Side-chain substitutions in a minibinder for a DNA methyltransferase

The target is methylated-DNA--[protein]-cysteine S-methyltransferase from Cellvibrionales, or possibly one domain of it.

Target sequence: MQIKILSPLGPISLASFEGKITRLQFIRQRVPHPNIKNRDSTARDSLIIQQARLQLLEYFNGKRQEFNLPLFLQGTEFQNDAWTIIKEIPYGETRSYTWQCDAIKRPRGQRAVGAANSKNPLPIFIPCHRIIAKNGALKSYIGGANVKKRLLLHEKFFNSQKNTGLPLDESFSR

Starting binder sequence: GLKEVRVIGKDGTVFLFLAFWDEDEGRFLAFLKNMLEYEKLSPENQRFYDKIMEYEFIPLDELVEIAESFGFKVQIRDVN

All structures and binding effects described here are computed predictions rather than laboratory measurements.

The L32P/M53V variant is predicted to bind less well than the starting design, which remains the current lead. On the binder's third strand, proline keeps leucine's contact with target P8. In the first helix, valine only grazes target R30, where methionine also brushed S7, P8 and G10. Proline generally suits strands poorly, but either substitution could be responsible.

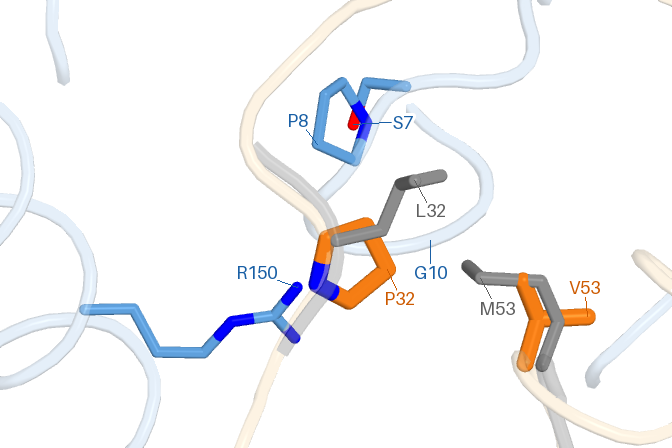
L32P/M53V is shown near target S7, P8, G10 and R150, with old side chains gray, new ones orange and target residues blue. These views use one predicted model apiece and draw its polar contacts as dashes; the text follows the consensus of the predictions, so the two can differ.

Once F20W/D50H is introduced, the binder becomes much weaker in the prediction. Tryptophan on the second strand lies against target K149 and L153, as phenylalanine did, while histidine in the first helix loses aspartate's faint contact with target R30. The larger ring may fit poorly, though the contacts do not establish this.

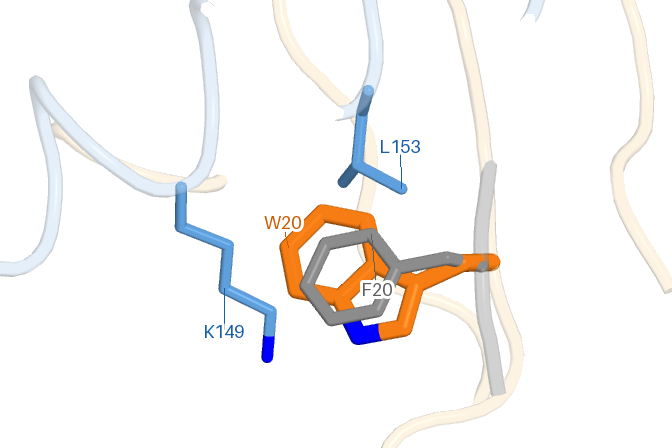
F20W is shown with target K149 and L153.

Introducing K33Q raises the predicted affinity, and this variant becomes the current lead. In the loop after the binder's third strand, lysine rested against target F157 and F158. Glutamine instead touches target H154 and hydrogen-bonds to it. A neutral amide paired with histidine probably suits this site better than a charged side chain beside aromatic rings.

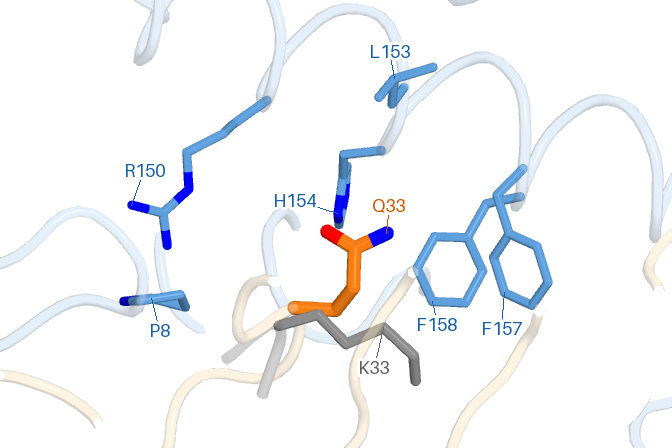
K33Q is shown with target H154, F157 and F158.

The L32W/E56Y form is predicted to grip the target far less tightly than the current lead. Tryptophan retains the contact with target P8 and makes a backbone hydrogen bond to R150. Tyrosine at loop position 56 still touches target N146 but gives up glutamate's salt bridge to R28 and hydrogen bonds to N146 and R150. The binder shifts, perhaps to accommodate the bulky rings, and neither substitution can be blamed alone.

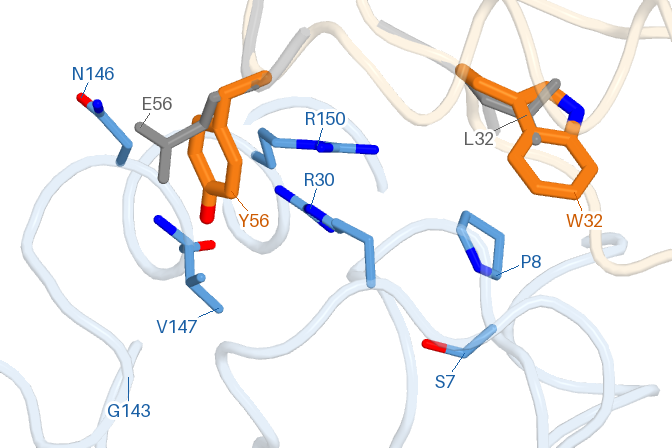
L32W/E56Y is shown with target P8, N146 and R150.

With Q33T/Y49H in place, predicted binding rises, and both substitutions pass into the current lead. Threonine keeps a hydrogen bond to target H154 and adds one through the backbone. In the first helix, histidine trades tyrosine's hydrogen bond to the backbone of target S7 for contact with L6. Binder L2 also picks up target F157, and binder M35 picks up S7. A short polar residue may let the loop sit closer to H154, but the credit belongs to the pair.

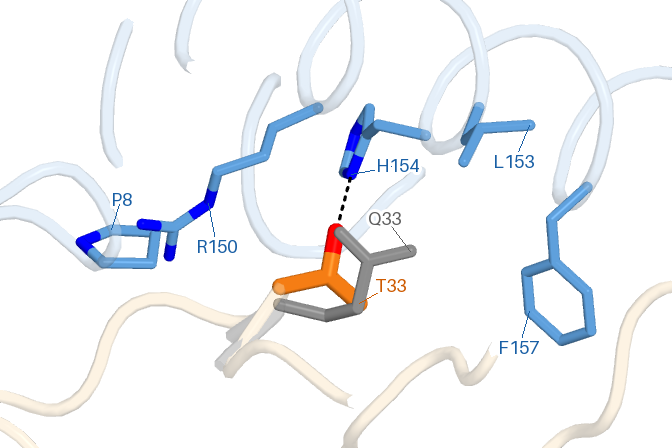
Q33T is shown with target R150, L153, H154 and F157.

Against the current lead, E68R is predicted to be about equivalent and is not kept. Glutamate in the binder's second helix forms a salt bridge with R174, the target's last residue, whereas arginine finds no lasting partner. Such a bridge at a chain end is probably exposed to water and worth little.

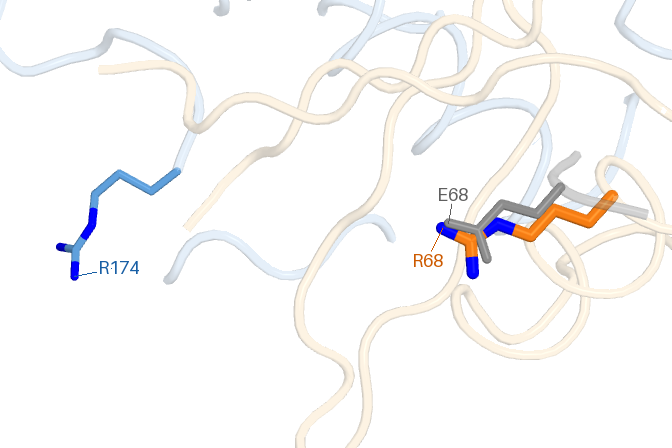
E68R is shown with target R174.

The T33Y/E56Q variant is expected to bind less well and is set aside. Tyrosine lies against target H154, F157 and F158 but loses threonine's hydrogen bonds to H154. Glutamine loses the hydrogen bond to target N146 while keeping the backbone bond to R150. Binder L2, E4 and L16 also lose contacts along the target helix. The result fits a preference for hydrogen bonding over bulk at position 33, although E56Q may contribute.

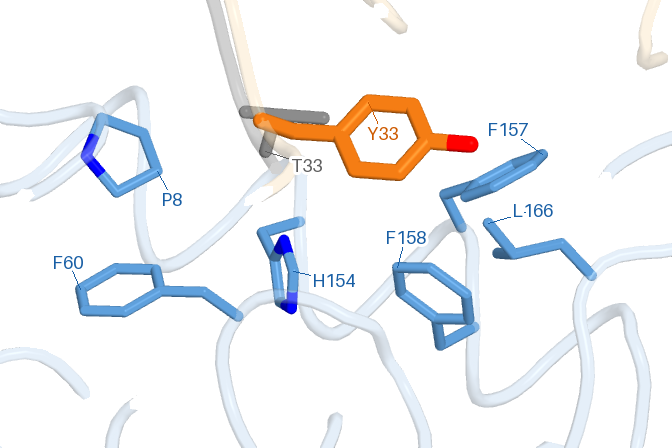
T33Y is shown with target H154, F157 and F158.

Once L18R is introduced, predicted binding becomes far weaker, so leucine stays. From the second strand, leucine contacts target L153 and F157, while arginine reaches only F157. The binder shifts, and its L2, E4 and L16 lose contact with target L153, F157 and F158, respectively. This single substitution suggests that the hydrophobic face of the target helix cannot readily accept a long, charged side chain here.

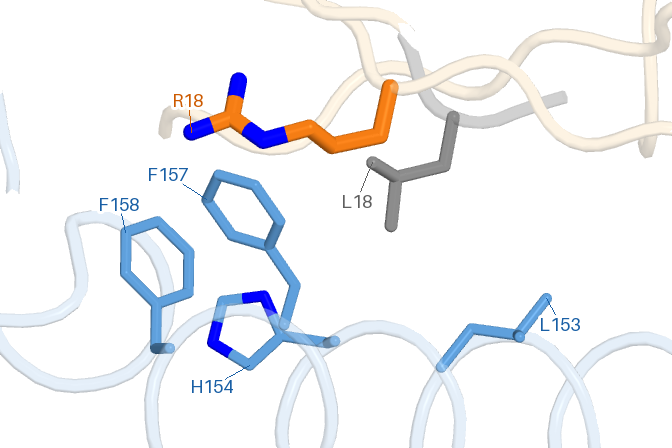
L18R is shown with target L153, H154, F157 and F158.

Introducing R77K/V79N leaves the predicted affinity about the same, and the current lead stands. Lysine on the fourth strand loses arginine's hydrogen bond to target Q161 and its contact with F172. Asparagine near the binder's end keeps valine's contact with target F157 and adds hydrogen bonds to S160 and Q161. The changes may cancel, or both positions may matter little.

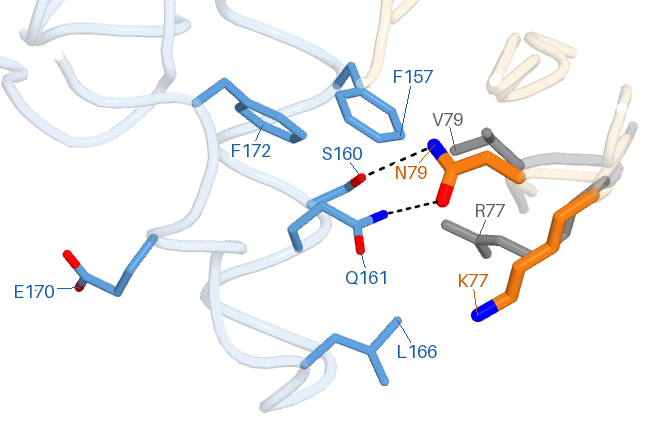
R77K/V79N is shown with target F157, S160, Q161 and F172.

The Q75L form is modelled as gripping the target about as tightly, and is not adopted. Both side chains lie against target F172 from the fourth strand, while binder L2 loses touch with target F157. Offering a more hydrophobic partner to the target's tail brings no evident benefit.

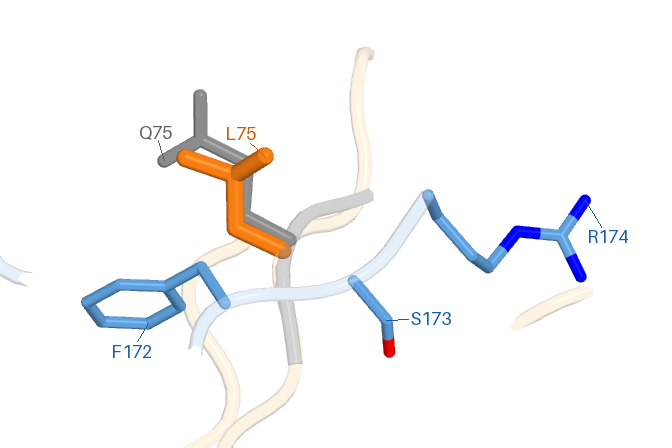
Q75L is shown with target F172, S173 and R174.

With D50W in place, computed binding stays level and aspartate is retained. Its salt bridge from the first helix to target R30 gives way to tryptophan's contact with target P32. Tolerance of such different side chains suggests a permissive position, and makes F20W the likelier cause of the earlier F20W/D50H decline, without proving it.

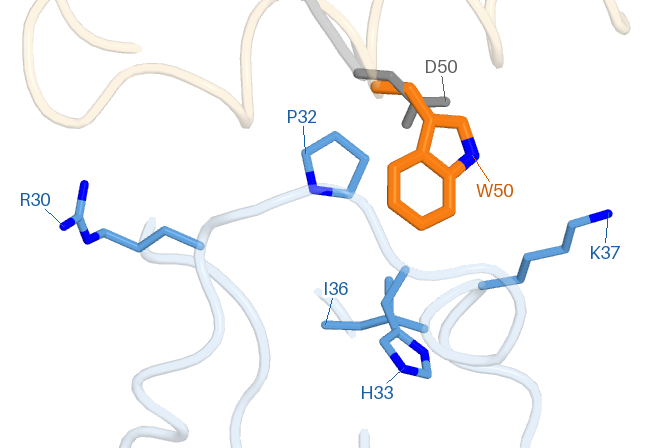
D50W is shown with target R30 and P32.

Compared with the current lead, F57L is predicted to bind about equally and is not carried forward. Leucine in this binder loop meets target N146 and R150 just as phenylalanine does, although binder L2 again loses target F157. An aromatic ring appears unnecessary for covering this spot.

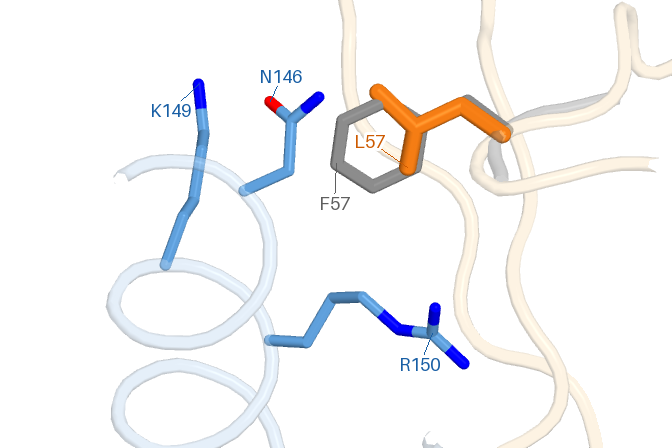
F57L is shown with target N146, K149 and R150.

The E4D variant is expected to bind about as well as the current lead, which is unchanged. On the first strand, the shorter aspartate keeps the contact with target F157 and also touches F172. The charge is conserved, and the extra contact with the tail seems to add little.

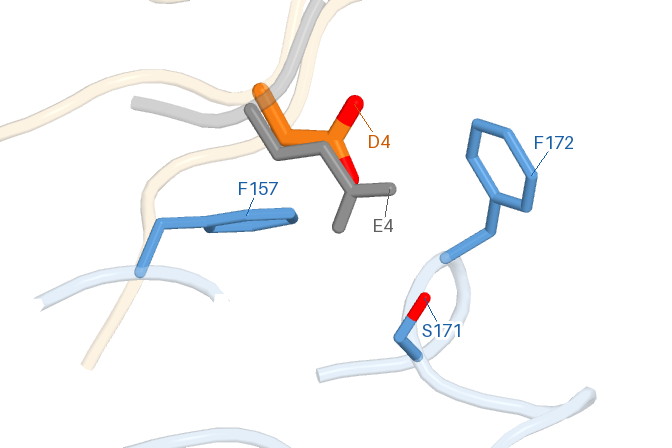
E4D is shown with target F157 and F172.

Once E4D/L16K is introduced, the binder is predicted to be weaker, and the pair is dropped. Aspartate still touches target F157. Lysine on the second strand exchanges leucine's contact with target F158 for a salt bridge to D169. Binder L2 and L18 lose target L153, and binder T33 loses its backbone bond to H154. Since E4D alone makes little difference, L16K is the likely cause: the new salt bridge apparently cannot repay the disturbed hydrophobic packing.

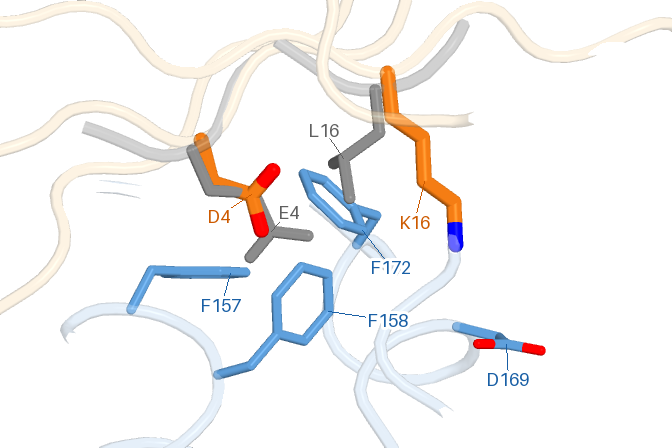
E4D/L16K is shown with target F157, F158, D169 and F172.

Introducing E4K/F57H roughly preserves the predicted affinity, leaving the current lead in place. Lysine touches target F157 despite the reversed charge, and histidine keeps the contacts with N146 and R150 while adding a hydrogen bond to R150. The binder shifts, with its L2, L32 and M35 losing interactions with target F157, R150 and S7, respectively. Both positions seem tolerant, though gains and losses could be offsetting each other.

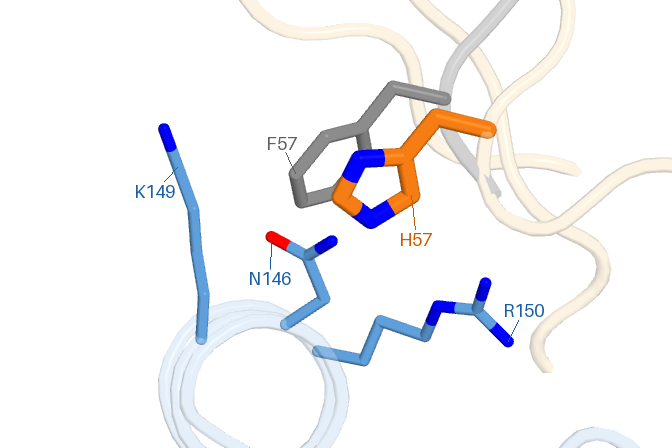
F57H is shown with target N146, K149 and R150.

The Y38M form is predicted to hold the target about as tightly, and tyrosine stays. Either side chain reaches from this binder loop to target L6. A flexible nonpolar chain apparently serves as well as the ring and its hydroxyl.

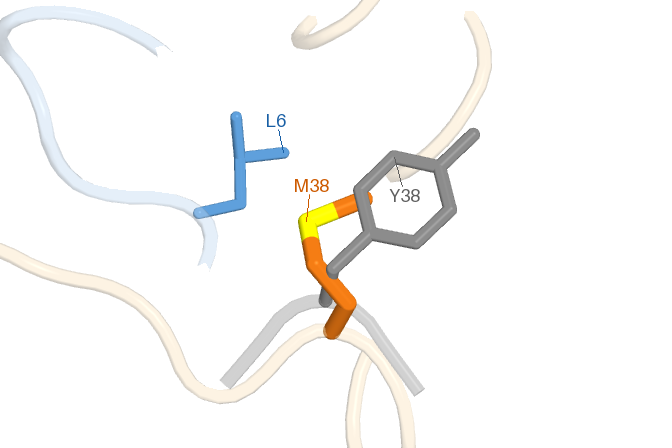
Y38M is shown with target L6.

With E56D in place, predicted binding holds roughly steady, and glutamate is kept. The shorter aspartate only brushes target N146 and R150, losing the hydrogen bonds to both. Those bonds therefore seem dispensable, and their loss is an insufficient explanation for the declines with L32W/E56Y and T33Y/E56Q. The partner substitutions may be responsible, or the negative charge may matter, since only aspartate preserves it.

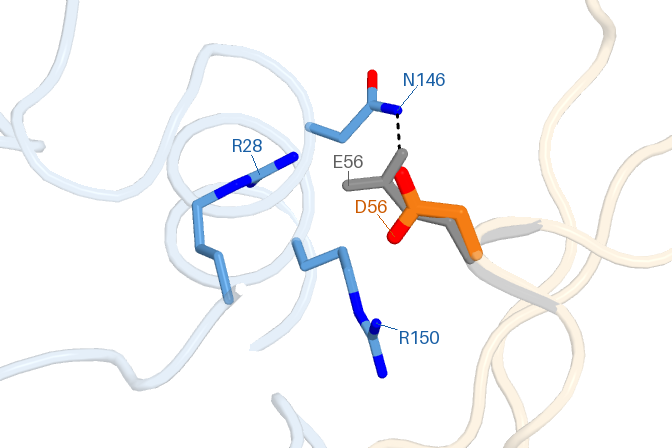
E56D is shown with target R28, N146 and R150.

Relative to the current lead, F31D/M53E is predicted to be far worse. On the third strand, aspartate gains a salt bridge to target R150 but loses phenylalanine's contact with L153. Glutamate in the first helix replaces methionine's faint contacts along target S7 to G10 with a backbone hydrogen bond to R30. Binder L2 loses target L153 and F157, and binder L32 loses its backbone bond to R150. Stripping hydrophobic cover from L153 is a plausible cause, but burying a charge at position 53 could also be costly.

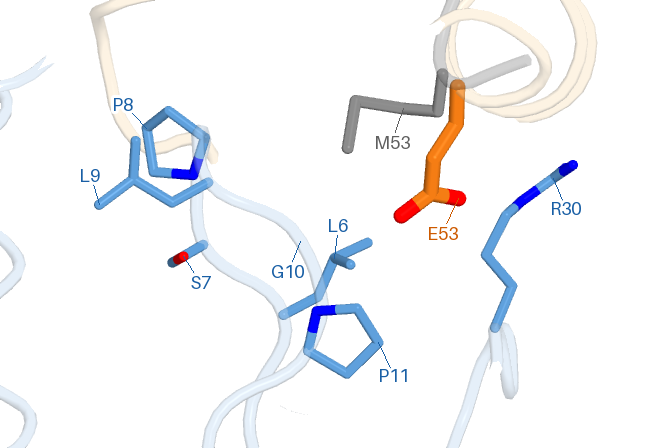
M53E is shown with target S7, P8, L9, G10 and R30.

The best design overall is thus the Q33T/Y49H variant, which differs from the start by K33->T/Y49->H. It is predicted to bind far better than the starting design, with a confidently modelled interface.

Final binder sequence: GLKEVRVIGKDGTVFLFLAFWDEDEGRFLAFLTNMLEYEKLSPENQRFHDKIMEYEFIPLDELVEIAESFGFKVQIRDVN

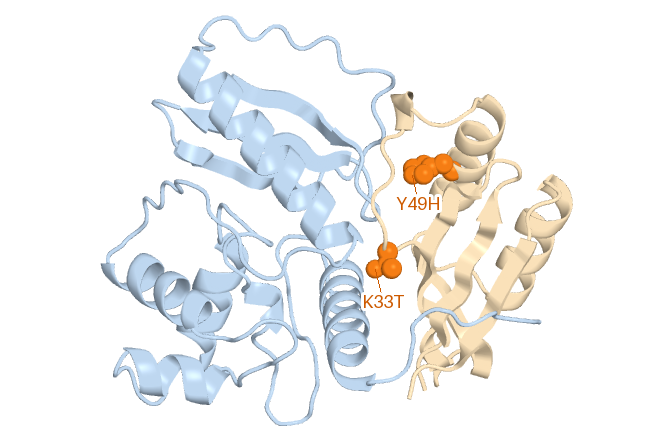
The whole final complex is shown with the target pale blue, the binder pale orange and the side chains that differ from the start as orange spheres.

The predictions favor a hydrophobic binder face against the target helix bearing L153, F157 and F158. Binder L16, L18, F20 and F31 supply it, with L2 alongside. The clearest warning is against arginine at 18, followed by lysine at 16. Aspartate at 31 and tryptophan at 20 are also suspect, though seen only in pairs.

Beside this face, the predictions favor a neutral hydrogen-bonding residue at binder position 33, threonine or glutamine, directed at target H154. Near the target's start, the favored design sets binder L32 against P8 and H49 against L6. Binder M35 spans target S7, P8, L57 and F60, although it is never varied. Proline or tryptophan at 32 and replacements for M53 appear only in weaker paired variants, so leucine and methionine are the cautious choices.

Binder positions 4, 38, 50, 57, 68, 75, 77 and 79 accept other side chains with little predicted change, and 56 accepts either acid. Individual salt bridges at the rim appear to count for little, and the predictions favor keeping hydrophobic packing on the target helix over trading it for a new charge pair.